Side-chain substitutions in a nanobody directed at an anti-sigma factor antagonist

The target was an anti-sigma factor antagonist from Pseudonocardiaceae, or possibly one domain of it: MTDGNEPPTTRISDSPGSSTVHVELVSNDEGRITLCGEIDHGVAPQLDDALDQLLAEGADRLVVDFQRLSFFDSACISALVRAHARVTERGGTVKLVNVDQYAHRVLQISGLLPLFDIEPET

The binder, a nanobody numbered sequentially rather than by an antibody scheme, started as: EVQLVESGGGLVQPGRSLTLSCAASGFTVEPYFMGWYRQAPGKQRELVAAIVRQFIAYADSVKGRFTISRDNAKNSIYLQMNSLRPEDTALYYCAAQGMTPSRRLYWGQGTQVTVSS

A model of the two together, with the target as the first chain:
Amino acid sequence: MTDGNEPPTTRISDSPGSSTVHVELVSNDEGRITLCGEIDHGVAPQLDDALDQLLAEGADRLVVDFQRLSFFDSACISALVRAHARVTERGGTVKLVNVDQYAHRVLQISGLLPLFDIEPET
Amino acid sequence: EVQLVESGGGLVQPGRSLTLSCAASGFTVEPYFMGWYRQAPGKQRELVAAIVRQFIAYADSVKGRFTISRDNAKNSIYLQMNSLRPEDTALYYCAAQGMTPSRRLYWGQGTQVTVSS
């Protein structure tokens, strides 16, 4: 297990600059997009940029990782819909992983559960 | 059976407007994912606009010029295309996502939009 030296309250929402989107090509055809912190209208374009990069590299199986996501709004949801639309046209898939009960309920209330392959938080 | 029938394409001059329609049968357009895609000669098919529930997404190249809408009473979606440019020339397809486990798109036959002087 990880034994960090960080204080027990490092998840304070006041941490500026903690909100970001990371992208990585995991294999020849699989890419991972990690959502960190609060993904609102100011950060959601980074998701579009990450998708552009992965599609340009030939990825057609996308995994969006919610493990470090603390908040998301309609801008983030619209970006996820855009990702779905672009990937599905190419015959690919978008999977959401580490989706906690809160995020799952937001997607459920929004009517978006059928669009995505969802793997709950372990 | 699911059917999607596009209409409204044609030849127009740059700067003009067109409205595309897609009539759906075999399912109701609300609340399902539906979208407009286009394919220009020699290019891959690309997203133009999509709608699902209250959420709408646009390709960057058409944002601000094109508007997707849904009319549940007519079981149809529309694409209002304003300020058309020659690069908008393409075969435009309506697509819908079925509720099957495959999540594959059902496609219409397409309607041609040609923008030239």

All structures and binding effects described here were computed, and none was measured.

The first mutant, F33I, was predicted to interact less favourably with the target than the starting design, which remained the baseline. In CDR1 of the binder, F33 had rested against target residues V81, H84, A85 and L115, whereas the isoleucine mutant could not be placed reliably. Isoleucine is also hydrophobic, but its branch next to the backbone may have fitted this helical surface poorly.

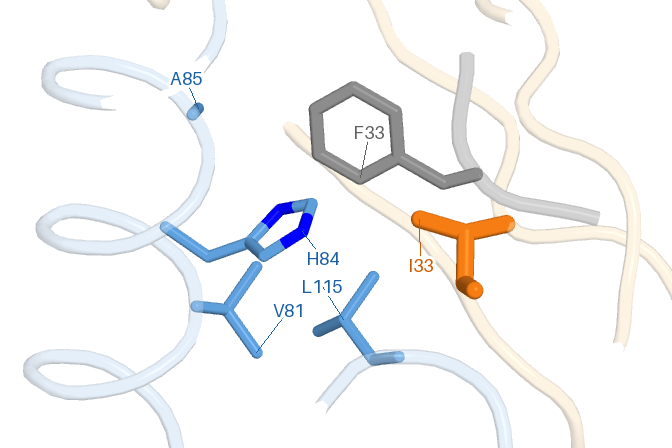
F33I, with the old side chain in gray, the new one in orange, and target residues V81, H84, A85 and L115 in blue. In every panel, a dashed line is a polar contact in that particular model; only those that persist from model to model count as bonds in the text.

For the Q97E mutant, the modelled interface bound worse than the baseline. Q97, in CDR3, had formed a hydrogen bond with target H84, and no dependable binding arrangement emerged with glutamate. Exchanging the amide for a carboxylate removes a hydrogen-bond donor and adds a charge that is costly to bury, either of which could explain the loss.

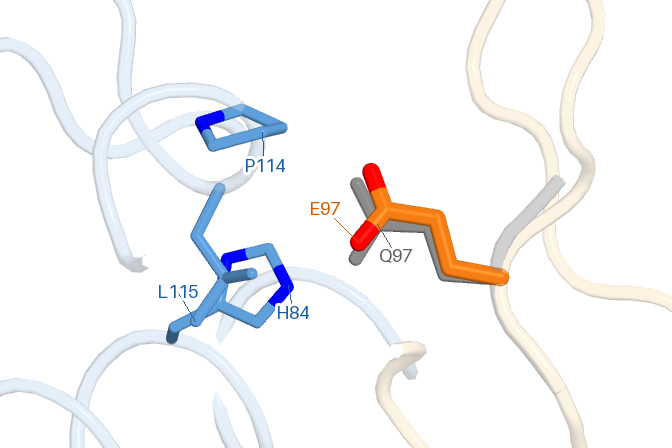
Q97E superimposed on the baseline pose, with target H84, P114 and L115.

With F33L, predicted binding improved, and this mutant became the baseline. Leucine kept only target L115 among the phenylalanine's partners. Elsewhere, hydrogen bonds appeared between the binder's I56 backbone and target S78, and between binder T100 and the target's P114 backbone. Against these gains, binder V52 lost contact with target L115, binder L105 left target T88, and binder K63 approached the like-charged target R82. Leucine, smaller than phenylalanine and branched further out than isoleucine, may have let the surfaces settle together better.

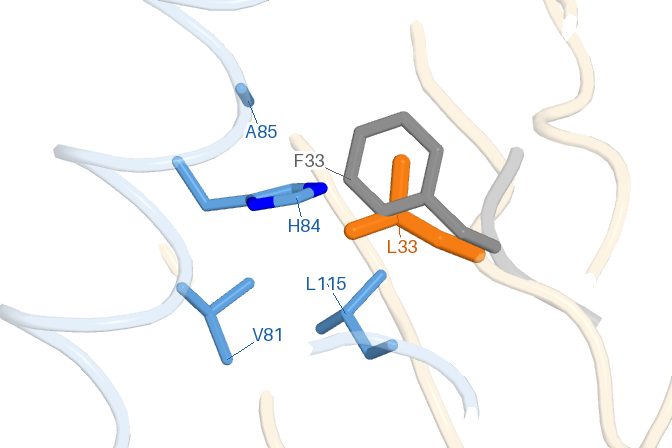
F33L, with target V81, H84, A85 and L115.

The M99V change severely hurt computed binding and was set aside. M99 in CDR3 had lain against P114 of the target, but with valine the binder's position became uncertain. The long, flexible methionine probably reached a nonpolar surface that a short, branched side chain could not.

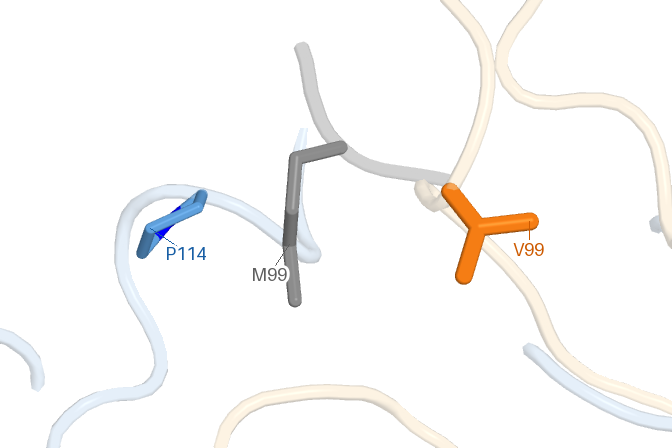
M99V superimposed on the baseline pose, with target P114.

The effect of G98E was to raise predicted affinity, and the mutation was carried forward. Neither glycine nor glutamate at this CDR3 position touched the target consistently. Nearby, binder R103 took over from binder T100 in hydrogen bonding to the backbone of target P114. Direct contacts did not explain the gain, although replacing a flexible glycine may have steadied the loop.

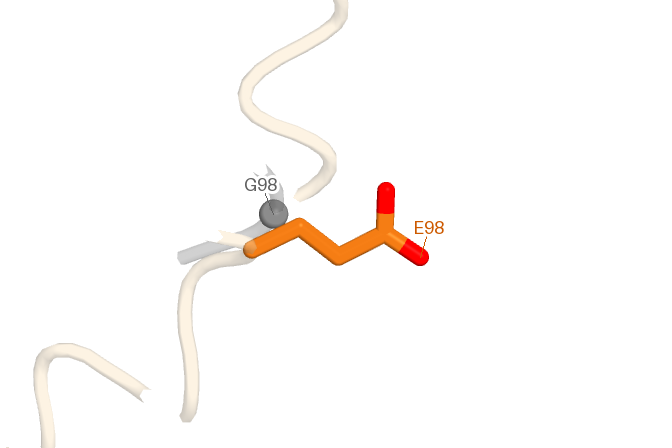
G98E, with no target residue close enough to be drawn.

Introducing A57W into the binder sharply lowered its expected affinity, so the baseline stood. The methyl group of A57, in CDR2, had sat against target R82, and the tryptophan mutant gave no trustworthy complex. Although an indole ring can stack on arginine, there was probably too little room for one here.

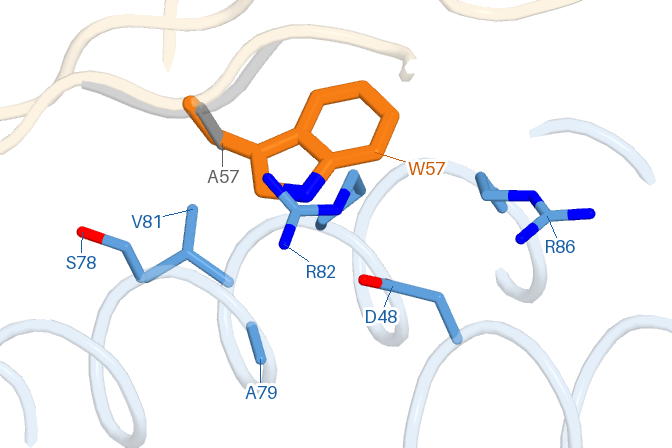
A57W superimposed on the baseline pose, with target D48, S78, A79, V81, R82 and R86.

Under the R103N mutation, interaction with the target was predicted to be strongly disfavoured. R103 in CDR3 had made hydrogen bonds to the backbone of target P114, L115 and F116 while leaning on F116. With asparagine, no convincing placement was found. Its short, neutral side chain presumably could not span a stretch of backbone that suited the reach and multiple donors of arginine.

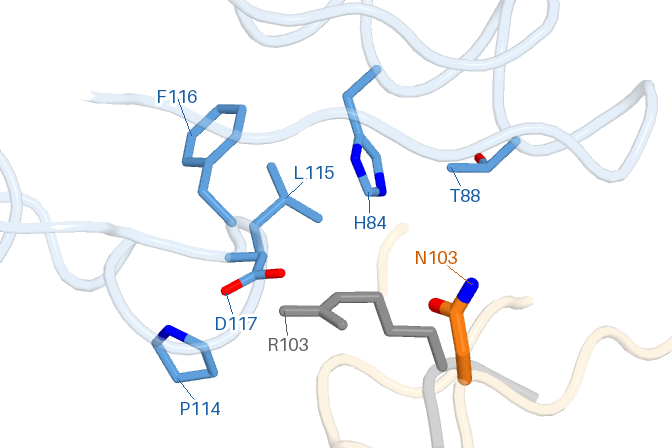
R103N superimposed on the baseline pose, with target H84, T88, P114, L115, F116 and D117.

For the A50R mutant, the computed interface bound less well. A50 in CDR2 had only grazed target A85, whereas arginine pressed against it and formed hydrogen bonds with target H84 and the V81 backbone. The binder shifted, however. Its F55 gained contact with target S78 and V81, but its L33 left target L115, its Y37 lost both a hydrogen bond to the target's A85 backbone and contact with E89, and its E46 approached the similarly negative target E89. The new bonds apparently did not repay this disturbance, and alanine was kept.

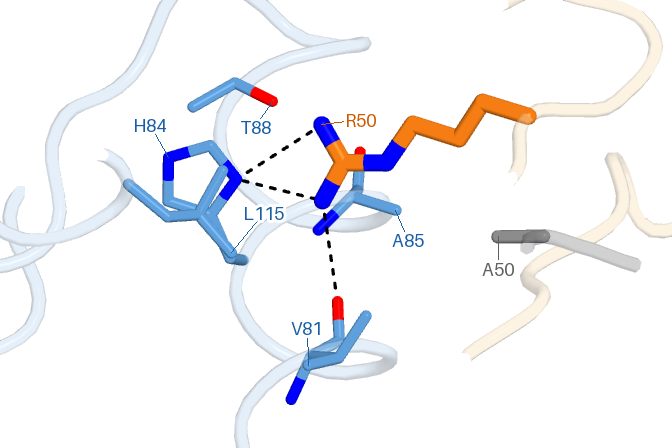
A50R, with target V81, H84, A85, T88 and L115.

With A57S, modelled binding weakened greatly. The contact between alanine and target R82 gave way to a poorly defined complex. Serine is only slightly larger than alanine, so bulk alone seemed an insufficient explanation. Its hydroxyl may have been drawn out of water into a close contact without a hydrogen-bond partner.

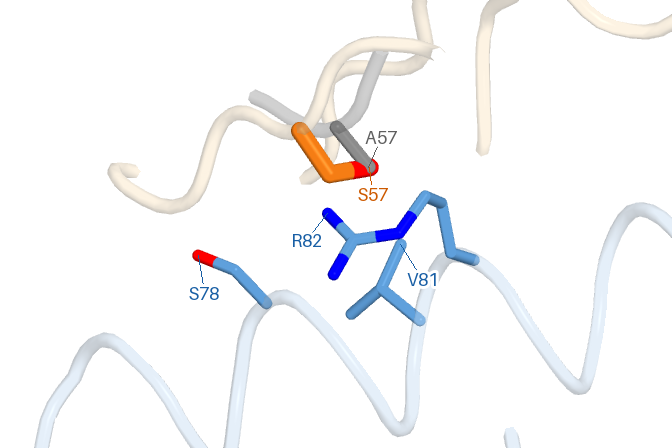
A57S, with target S78, V81 and R82.

The R53L change was predicted to hurt binding badly. In the baseline, R53 of CDR2 lay against the target's loop residue G111 and formed a hydrogen bond to its backbone; the leucine mutant had no reliable orientation. Glycine leaves the main chain accessible, and leucine's side chain has no donor with which to engage it, which may account for the loss.

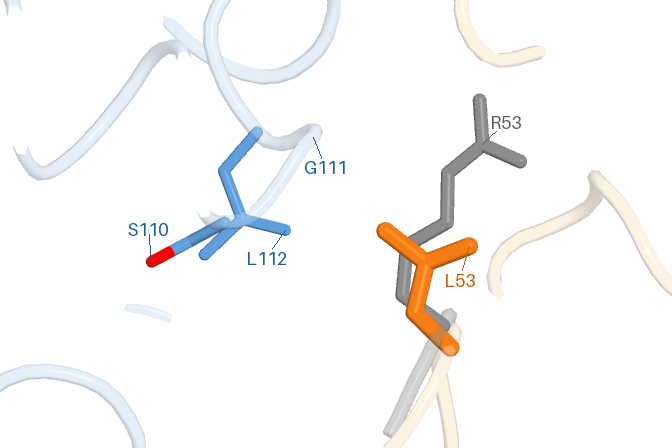
R53L, with target S110, G111 and L112.

The effect of V52Y was a steep fall in predicted affinity. V52 in CDR2 had nestled against target V81 and L112, and with tyrosine the binder could not be positioned with any certainty. This aliphatic patch seemed to suit a compact side chain better than a large ring bearing a hydroxyl.

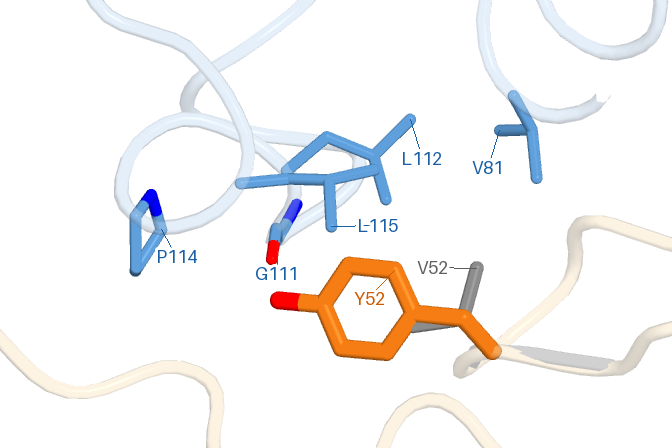
V52Y superimposed on the baseline pose, with target V81, G111, L112, P114 and L115.

Introducing V52F also lowered the binder's computed affinity by a wide margin. No credible arrangement replaced the contacts of valine with target V81 and L112. Because phenylalanine lacks the hydroxyl of tyrosine, the two results together pointed to the size and shape of the ring as the likely difficulty.

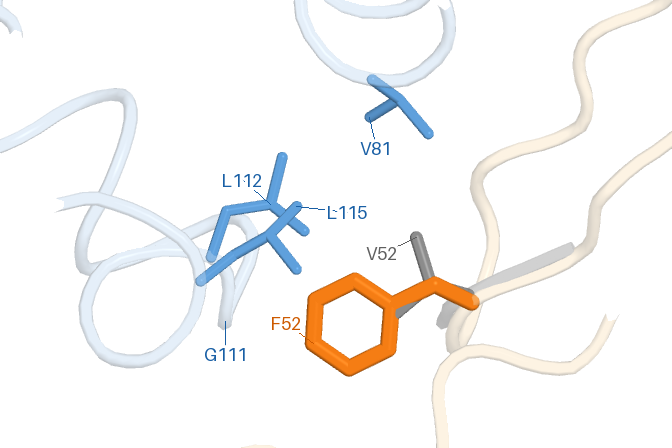
V52F superimposed on the baseline pose, with target V81, G111, L112 and L115.

Under Q97S, the modelled interaction was heavily disfavoured. Glutamine had formed a hydrogen bond with target H84, which serine only brushed. Taken with Q97E, this suggested that the position needed both length and a neutral amide, since serine lacked the reach and glutamate had the reach but different chemistry.

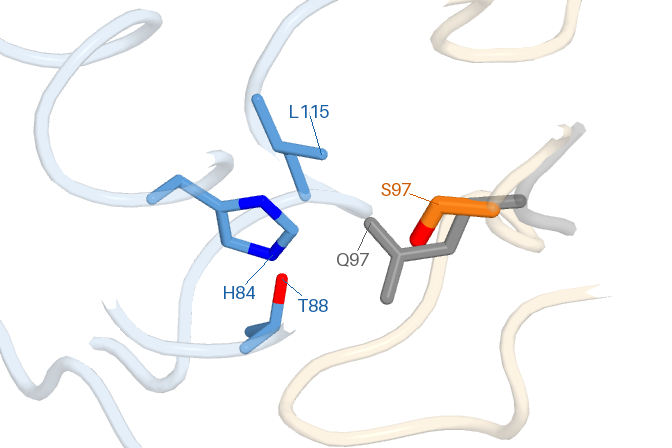
Q97S, with target H84, T88 and L115.

For the A57Q mutant, the interface was predicted to bind far worse. Where alanine had fitted against target R82, glutamine left the mode of binding unresolved. Aromatic, small polar and longer polar replacements had now all fared poorly, consistent with a tight space suited to a small nonpolar group.

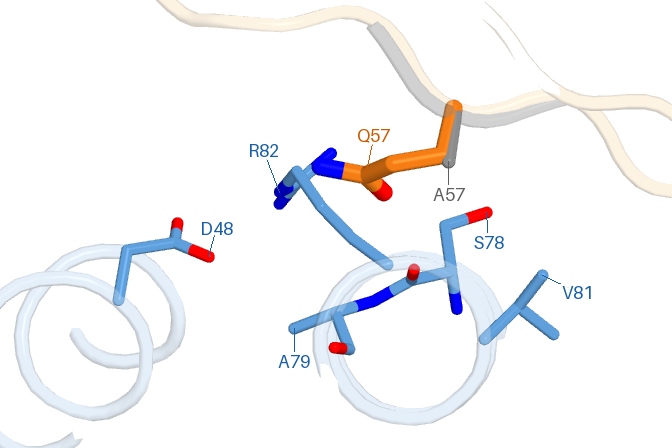
A57Q superimposed on the baseline pose, with target D48, S78, A79, V81 and R82.

With P31L, expected binding improved, and the mutation joined F33L and G98E in the baseline. Neither residue at this CDR1 position made a lasting contact with the target, so the contacts offered no explanation. Removing the backbone constraint of proline may have allowed the loop to relax.

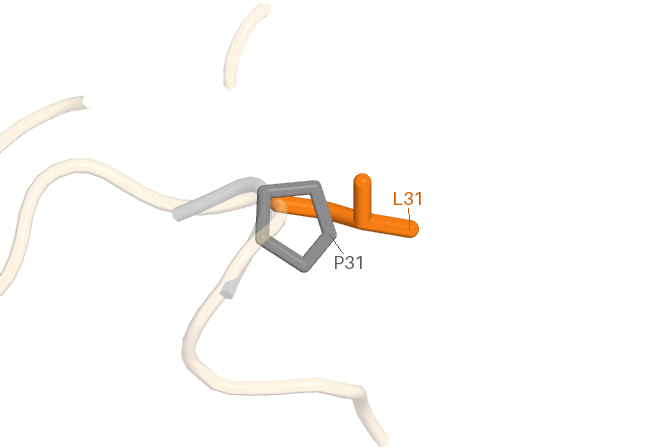
P31L, with no target residue near enough to be shown.

The R53E change greatly hurt predicted binding and was not retained. Arginine had touched target G111 and bonded to its backbone, while glutamate produced no well-supported complex. Like leucine, glutamate cannot donate a side-chain hydrogen bond to a backbone carbonyl, which suggested that polarity alone was no substitute for a long donor.

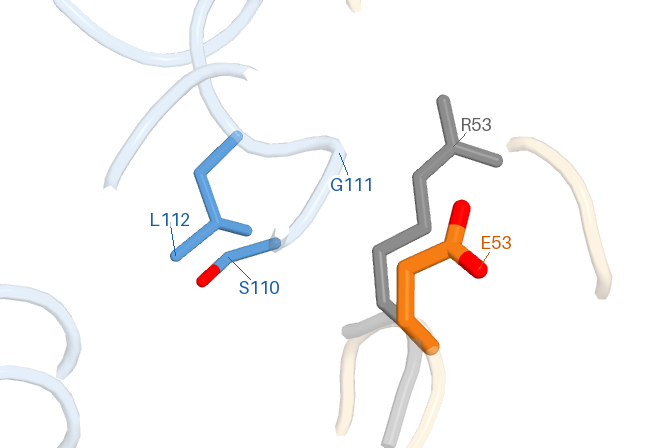
R53E superimposed on the baseline pose, with target S110, G111 and L112.

The effect of L105H was to raise computed affinity, making this mutant the baseline. L105 in CDR3 had lain against target E89, whereas histidine rested on the neighbouring T88. Binder Y37 also lost its hydrogen bond to the backbone of target A85. A polar ring may have suited this threonine and glutamate surface better than leucine did, although histidine formed no hydrogen bond with it.

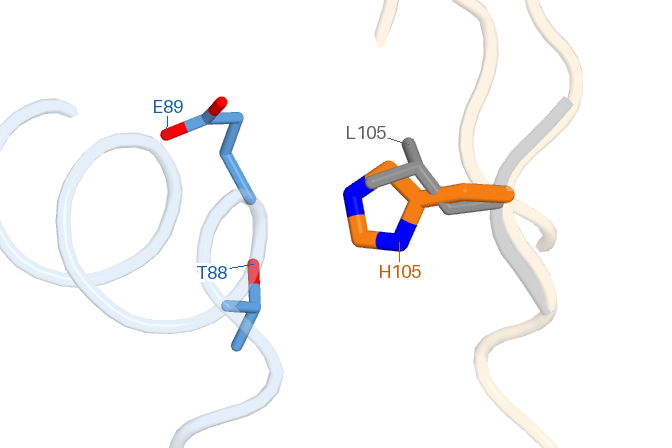
L105H, with target T88 and E89.

The best design overall combined P31L, F33L, G98E and L105H. It had a confidently modelled interface and was predicted to bind far better than the starting design. Its sequence was: EVQLVESGGGLVQPGRSLTLSCAASGFTVELYLMGWYRQAPGKQRELVAAIVRQFIAYADSVKGRFTISRDNAKNSIYLQMNSLRPEDTALYYCAAQEMTPSRRHYWGQGTQVTVSS

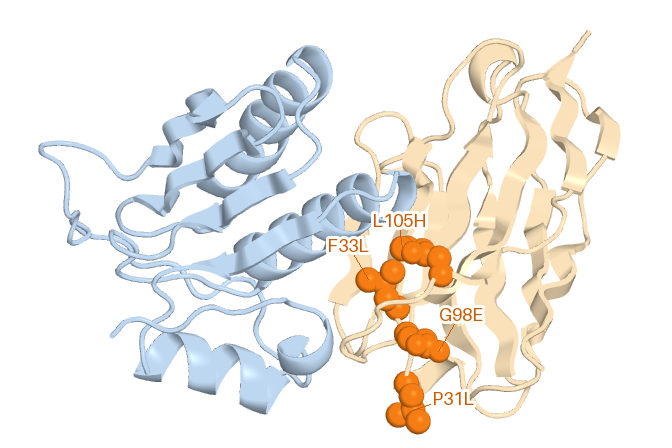
The whole final complex, with the target in pale blue, the binder in pale orange and the side chains that differ from the start as orange spheres.

Taken together, the predictions favoured a binder that met the target's helical surface with closely fitting nonpolar groups and reached its polar sites with long hydrogen-bond donors. The nonpolar positions were a small A57 against target R82, a compact V52 against target V81 and L112, L33 against target L115, and a flexible M99 across target L112, P114 and L115. The polar positions were R53 at the backbone of target G111, R103 at the backbone of target L115 and F116, and the neutral amide of Q97 at target H84 and T88, with histidine preferred to leucine at binder position 105. Other contacts were present but never tested by mutation: binder F55 lay on target S74, I77, S110 and L112, binder L47 on target R82, A85 and R86, and the framework residues Y37, W107 and R45 around target E89, the last through a salt bridge.

The predictions disfavoured aromatic rings at binder position 52, larger or polar residues at 57, branching next to the backbone at 33 and 99, and loss of the long donors at 53, 97 and 103. They also disfavoured arginine at 50, whose added hydrogen bonds came with a displaced binder. They favoured keeping the central contacts intact while adjusting the residues around them, including loop positions 31 and 98, which made no steady contact with the target.